# Mutating a minibinder against PTS sugar transporter subunit IIB

The target is PTS sugar transporter subunit IIB, from the Terrabacteria group.

Target sequence: MNILLACSSGMSTSLVVKKMQEAAAKRNLECKIWAVAQDKVEEEMKKADVLLIGPQMRFLKQKFETMAKEIGINMDIIKPMDYGRCDGNAILDAAIDLIKE

Starting binder sequence: DELELARRLAEIAYAIVRNLDKNPKEIVENSMETVKEIIEAFKSNKKMLRYFRKVLLELVKEFEASLKDEGQRKVVREMREGMKKLFDKYLN

Computed backbone of the complex, before any changes:
């Protein structure tokens, strides 16, 4: 499964991606997890099964929700607490739940 | 580290505020909703809430001072006062 993250800051998102990759490995899940800047989301989401956006991009939710519907994938905002804690398990669970919807 | 988590959450909320010039009404609404969500997560931990409040309001005050447009300064000032009122519900 292919999980795309969008964020305005690369350093915080890199740690989130690393924690999610670690959680997927512990579960023996085959996942591609990567992050891109806002201006690359439209191109990259065509390769994804789900889009998660950082809480600092909350004001763009409707824009990305429209784009996601056009290509047939789900999206949501990462909860601020999960993002702040870099809780890879919680964020991975949210992504999997969205894929299954 | 609890204080570091509170600081990171304050920076997340502030990152939304910095986009005020793009869509002021939507940014104010999104900022207030995000702050409320974080407060609810901390409501039983007043030490972290006070530190979250301290860092966030200092960042917003500095942002207000950096703006040249008086209309934008007024919007930021009113938002900061709204944030203070929201914090007071949980700290008093």
């Amino acid at each position: 499964m292919n999980i795309l993250l969008a964020c305005s800051s690369g350093m915080s998102t890199s740690l989130v991606v690393k924690k999610m990759q670690e959680a997927a490995a512990k579960r023996n899940l085959e996942c591609k997890i990567w992050a891109v800047a806002q201006d690359k989301v439209e191109e990259e989401m065509k390769k994804a099964d789900v889009l998660l956006i950082g809480p600092q991009m909350r004001f763009l939710k409707q824009k990305f929700e429209t784009m996601a519907k056009e290509i047939g994938i789900n999206m949501d905002i990462i909860k601020p607490m999960d993002y702040g804690r870099c809780d890879g398990n919680a964020i991975l669970d949210a992504a999997i739940d969205l894929i299954k919807e | 580290d609890e204080l570091e988590l509170a600081r990171r959450l304050a920076e997340i909320a502030y990152a939304i505020v910095r986009n005020l010039d793009k869509n002021p009404k939507e940014i104010v609404e999104n900022s207030m909703e995000t702050v409320k969500e974080i407060i609810e997560a901390f409501k039983s931990n007043k030490k972290m809430l006070r530190y979250f409040r301290k860092v966030l309001l200092e960042l917003v005050k500095e942002f207000e001072a950096s703006l040249k447009d008086e209309g934008q300064r007024k919007v930021v000032r009113e938002m900061r006062e709204g944030m203070k009122k929201l914090f007071d519900k949980y700290l008093n």

All structures and outcomes here are computed predictions, and no binding has been measured.

## 1. Arg50

With lysine in place of Arg50, the binder is predicted to engage the target about as strongly as the parent sequence, which is the best design so far. Neither side chain makes steady contact with the target from this spot on helix 3, and both are positively charged. The parent stays.

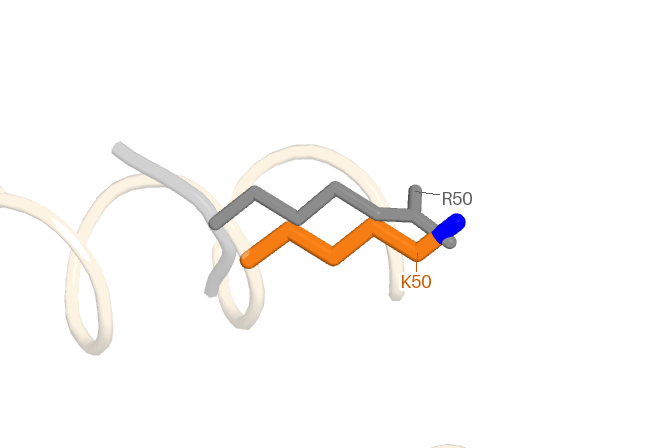
Lysine in place of Arg50, with the old side chain gray and the new one orange; target residues, blue in these close-ups, are too distant to appear. Only one of the repeated predictions is pictured each time, with dashes for its possible hydrogen bonds; the description keeps to bonds found in a majority of the models.

## 2. Ile16

Aspartate in place of Ile16 gives a variant predicted to bind less strongly than the parent. The isoleucine, on helix 1, rests against the target's Gln56, whereas the variant cannot be placed reliably on the target. A short, charged side chain probably makes a poor substitute for that nonpolar surface.

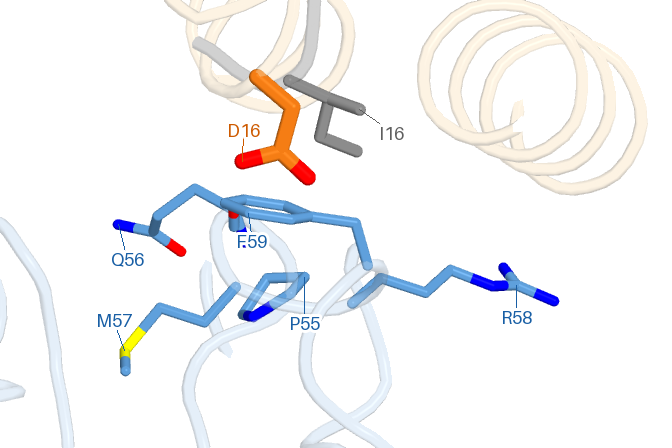
Aspartate in place of Ile16, overlaid on the parent's pose, beside target residues Pro55 to Phe59.

## 3. Ile12

With valine in place of Ile12, predicted affinity falls. Ile12 reaches from helix 1 to the target's Pro55 and Tyr83, and the variant's position is uncertain. Valine is also hydrophobic but is one carbon smaller, which suggests that reach matters here.

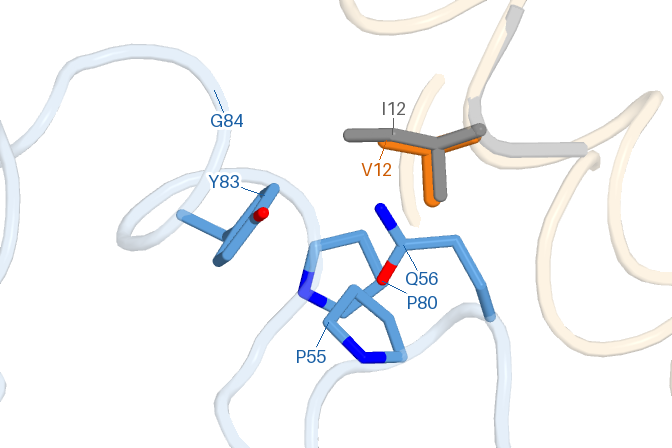
Valine in place of Ile12, near target Pro55, Gln56 and Tyr83.

## 4. Glu37

The predicted effect of serine in place of Glu37 is weaker binding. The glutamate, on helix 2, forms a salt bridge with the target's Arg58 and leans on its Pro80. Serine has neither the charge nor the length for this, which may be why no dependable binding arrangement emerges.

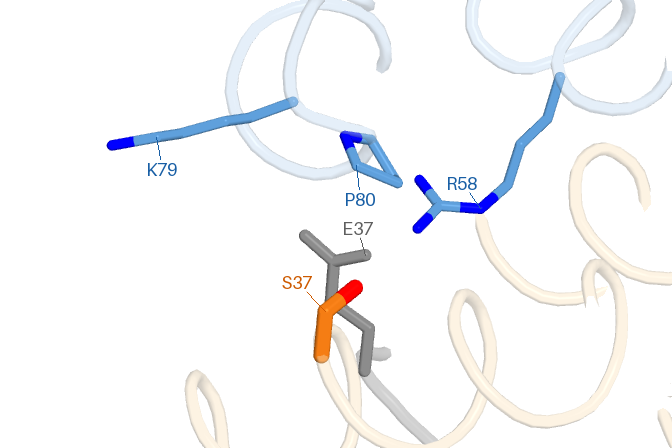
Serine in place of Glu37, near target Arg58, Lys79 and Pro80.

## 5. Arg8

With leucine in place of Arg8, the binder is expected to engage the target less strongly. Arg8, on helix 1, donates a hydrogen bond to the backbone of the target's Gly84. A leucine side chain cannot do that, a plausible reason why the modelled complex becomes uncertain.

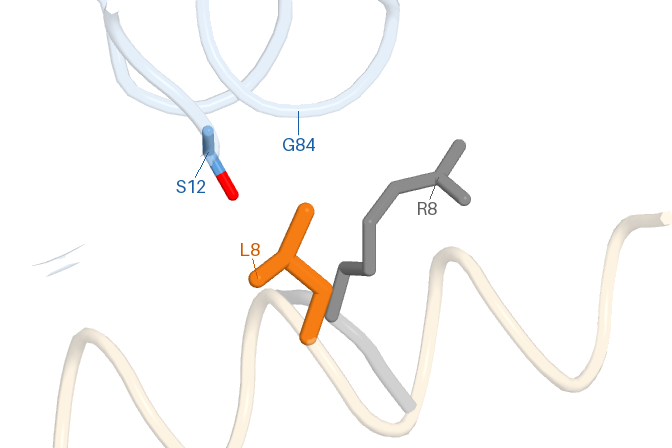
Leucine in place of Arg8, near target Ser12 and Gly84.

## 6. Leu9, Thr34 and Ala41

This trial combines methionine in place of Leu9, serine in place of Thr34 and glutamate in place of Ala41. The variant is predicted to bind less strongly, and its placement is unclear. In the parent, Leu9 on helix 1 sits against the target's Pro80 and Met81. On helix 2, Thr34 grazes target Arg58 and Pro80, and Ala41 grazes target Met81. A charge beside that methionine could be costly, as could reshaping position 9, but the effects cannot be separated.

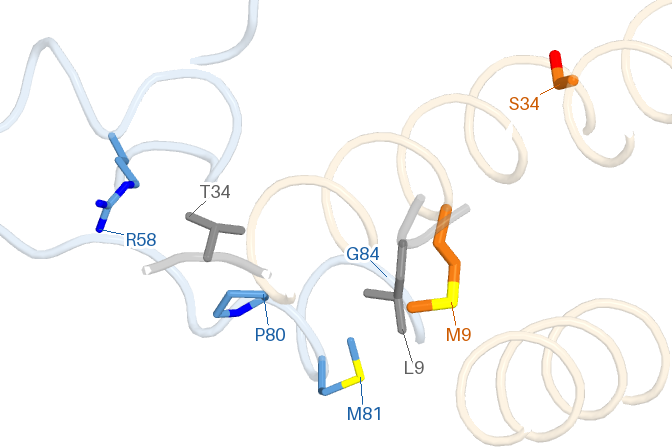
Methionine in place of Leu9 and serine in place of Thr34, near target Arg58, Pro80 and Met81.

## 7. Leu9, Ile27 and Thr34

With threonine in place of Leu9, tryptophan in place of Ile27 and serine in place of Thr34, predicted affinity falls. No reliable complex emerges. Threonine offers less nonpolar surface to the target's Pro80 and Met81, while tryptophan adds bulk where Ile27, on helix 2, meets target Phe59. Either might hurt, and the serine may contribute too.

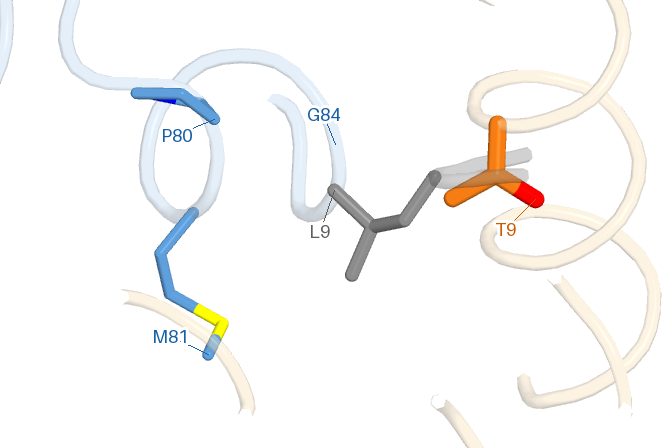
Threonine in place of Leu9, near target Pro80, Met81 and Gly84.

## 8. Ile12, Asn19 and Phe42

Together, leucine in place of Ile12, lysine in place of Asn19 and leucine in place of Phe42 are predicted to give stronger binding. Leu12 keeps the contacts with the target's Pro55 and Tyr83, and Leu42, on helix 2, still meets its Met81. On helix 1, Lys19 only brushes target Phe59, which Asn19 rested against.

The leucines may fit their nonpolar partners better, but the contacts do not explain the gain, and no single mutation can take the credit. All three carry forward into the new parent sequence.

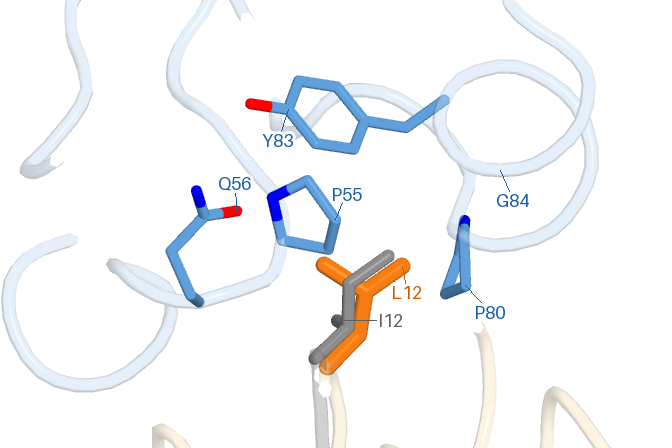
Leucine in place of Ile12, near target Pro55, Pro80 and Tyr83.

## 9. Leu9

With glutamate in place of Leu9, the binder is predicted to engage the target far less strongly, with no well-defined placement. Leucine covers the target's nonpolar Pro80 and Met81. A carboxylate there would probably give up water without finding a charged partner.

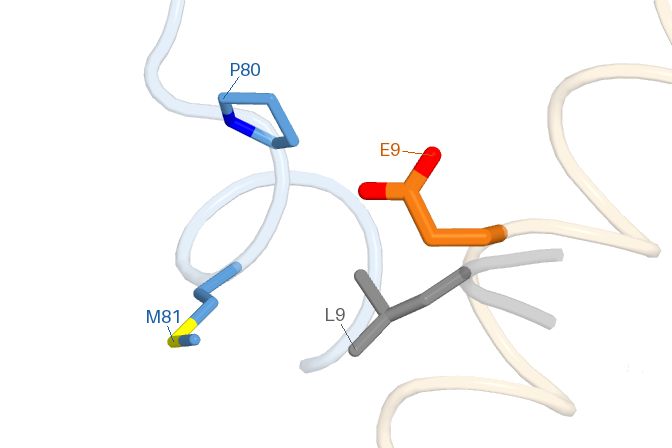
Glutamate in place of Leu9, near target Pro80 and Met81.

## 10. Arg50

Lysine in place of Arg50, now in the updated parent, gives a variant predicted to bind about as strongly. Again, neither residue has a lasting contact with the target, and arginine stays.

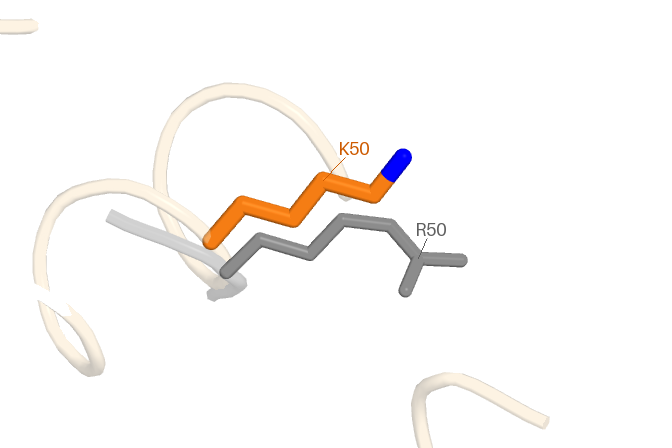
Lysine in place of Arg50, with no target residue near enough to draw.

## 11. Leu5, Glu26 and Ile27

With glutamate in place of Leu5, arginine in place of Glu26 and arginine in place of Ile27, predicted affinity falls sharply. The variant cannot be positioned with confidence. Leu5, on helix 1, lies against the target's Met81, Gly84 and Arg85. On helix 2, Glu26 only skims target Phe59, and Ile27 has no steady contact in this parent. Losing the leucine's packing is a reasonable suspect, though this trial does not isolate it.

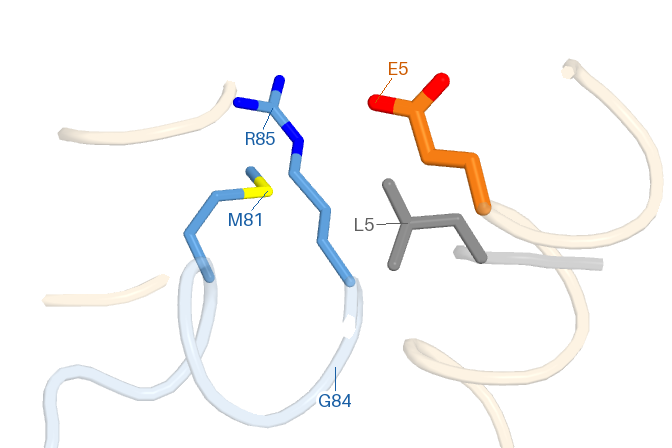
Glutamate in place of Leu5, overlaid on the parent's pose, near target Met81, Gly84 and Arg85.

## 12. Glu37

The expected effect of glutamine in place of Glu37 is weaker binding. The salt bridge disappears, and Gln37 makes only glancing contact with the target's Arg58 and Pro80. The binder's Ala15 gains contact with target Gln56, evidently without making up the loss. Glutamine is about the size of glutamate, so the negative charge appears to be what counts.

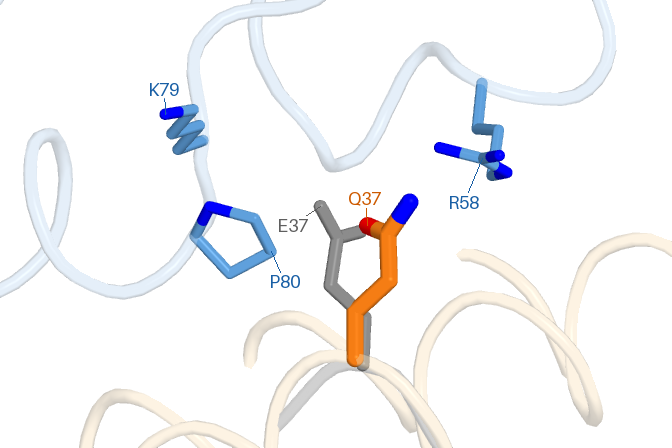
Glutamine in place of Glu37, near target Arg58, Lys79 and Pro80.

## 13. Leu5

With serine in place of Leu5, the binder is expected to engage the target far less strongly, and the arrangement of the complex is in doubt. Small, polar serine probably cannot cover the target's Met81, Gly84 and Arg85 as leucine does. This time, changing position 5 alone is enough for a large predicted loss.

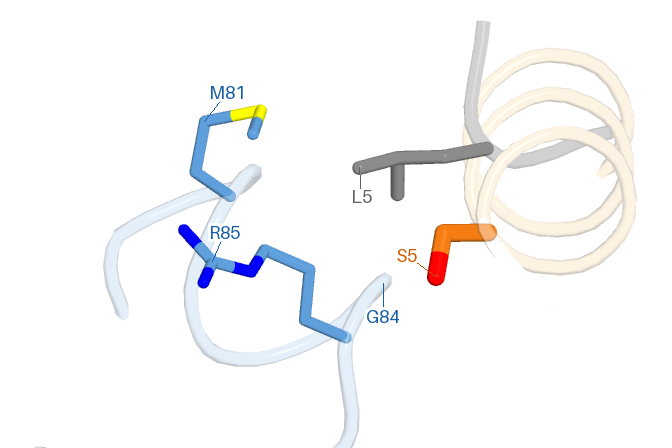
Serine in place of Leu5, near target Met81, Gly84 and Arg85.

## 14. Asn30

Alanine in place of Asn30 gives a variant predicted to bind more strongly. In the parent, this helix 2 asparagine lies against the target's Phe59, while alanine nestles against both Phe59 and Arg58. A methyl group may suit the aromatic ring better than a polar amide, and alanine also favors helices. Ala30 joins the parent sequence.

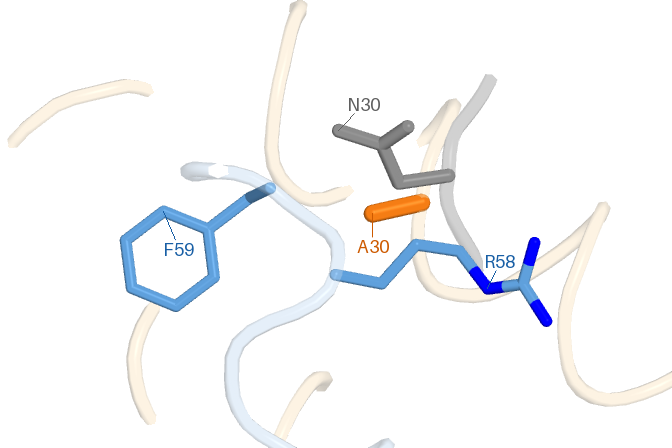
Alanine in place of Asn30, near target Arg58 and Phe59.

## 15. Leu5

With phenylalanine in place of Leu5, predicted affinity falls steeply. The ring meets the same target residues, Met81, Gly84 and Arg85, and the binder's Ala41 even gains contact with Met81, so the contacts do not account for the loss. Taken with the serine result, this suggests that the site needs leucine's size and shape as well as its hydrophobicity.

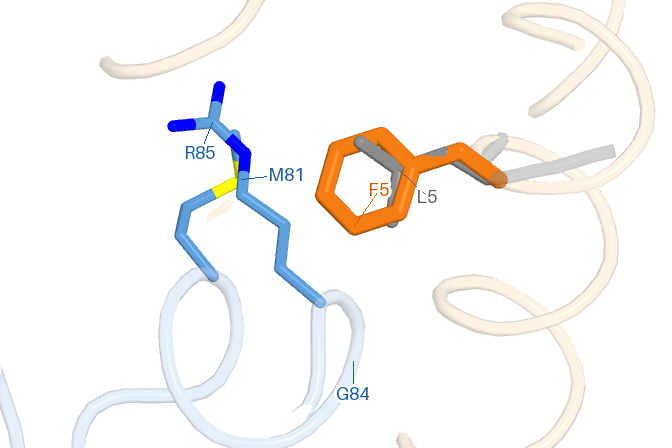
Phenylalanine in place of Leu5, near target Met81, Gly84 and Arg85.

## 16. Thr34

The predicted effect of glutamine in place of Thr34 is stronger binding. In this parent, the threonine hydrogen-bonds to the target's Arg58. Glutamine keeps a hydrogen bond to Arg58, adds one to the backbone of target Pro55 and packs against both residues. Its extra length, tipped by an amide that can donate and accept hydrogen bonds, seems to let it span the gap. Gln34 is carried forward.

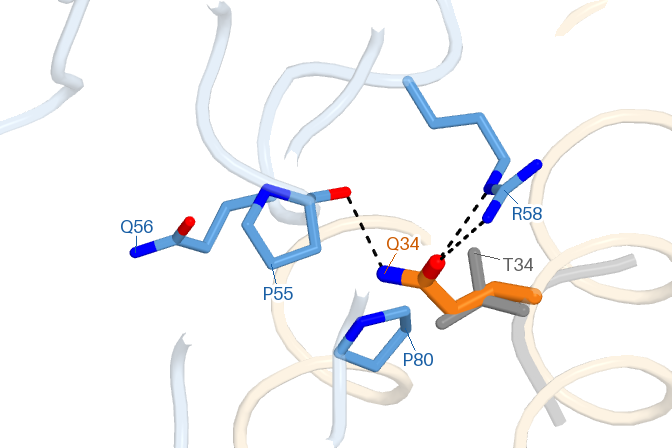
Glutamine in place of Thr34, near target Pro55, Gln56, Arg58 and Pro80.

## 17. Arg80

With glutamate in place of the binder's Arg80, the variant is predicted to engage the target about as strongly as the parent. Neither side chain holds a contact with the target from helix 4, which probably explains why reversing the charge matters so little. Arginine stays.

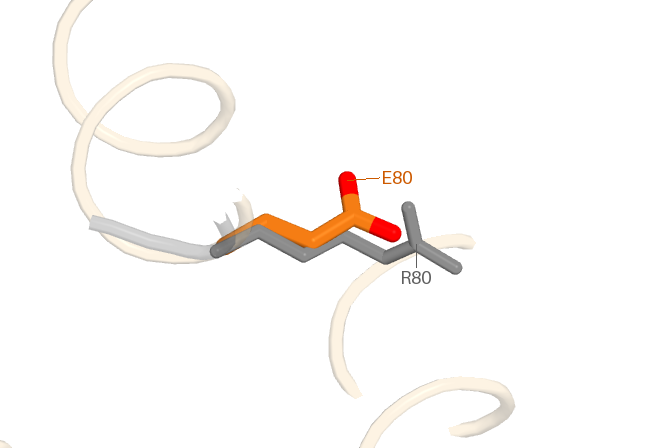
Glutamate in place of the binder's Arg80, with no target residue close enough to show.

## 18. Glu37

Tyrosine in place of Glu37 gives a variant predicted to bind less strongly, so the parent stays. Tyrosine still rests on the target's Pro80 but forms no salt bridge with its Arg58, which the binder's Glu33 now packs against. As with serine and glutamine, the missing charge is the likeliest cause.

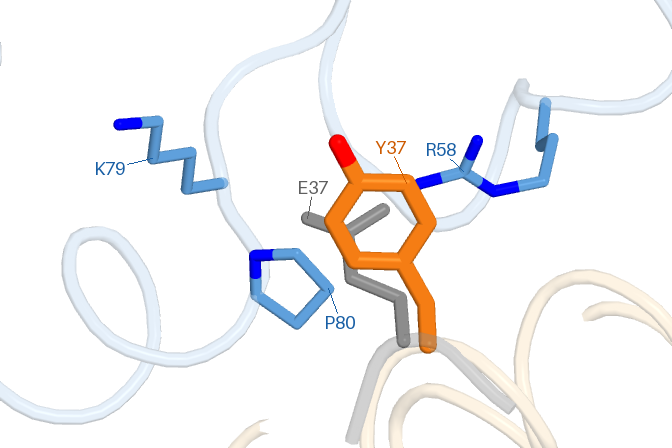
Tyrosine in place of Glu37, near target Arg58, Lys79 and Pro80.

## The best design

The best design comes from trial 16 and carries Leu12, Lys19, Ala30, Gln34 and Leu42. Its modelled interface is confident, and it is predicted to bind far more strongly than the starting binder.

Final binder sequence: DELELARRLAELAYAIVRKLDKNPKEIVEASMEQVKEIIEALKSNKKMLRYFRKVLLELVKEFEASLKDEGQRKVVREMREGMKKLFDKYLN

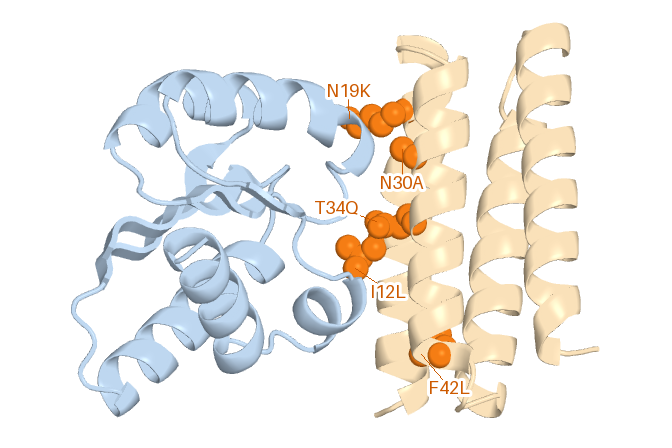
The final complex, with the target pale blue, the binder pale orange and the side chains that differ from the start as orange spheres.

## What this target wants

The predictions favor aliphatic side chains along binder helix 1: Leu5 against the target's Met81, Gly84 and Arg85, Leu9 against Pro80 and Met81, Leu12 against Pro55, Pro80 and Tyr83, and Ile16 against Gln56. From helix 2, the binder's Ile38 and Leu42 add packing on target Pro80 and Met81, respectively. The binder's Lys19 and Ile27 meet target Phe59, with a small, nonpolar alanine favored beside them at position 30. Leu12, Lys19 and Leu42 are supported only as a group.

The favored polar residues each have a specific partner. The binder's Arg8 hydrogen-bonds to the backbone of target Gly84, Gln34 links the backbone of target Pro55 with Arg58, and Glu37 pairs its charge with that same arginine.

The predictions argue against acidic residues at binder positions 9 and 16, a smaller side chain at 12, a small polar or bulky aromatic one at 5, and giving up either Arg8's hydrogen bond or Glu37's negative charge. The substitutions tried at binder positions 50 and 80, away from the interface, make little predicted difference.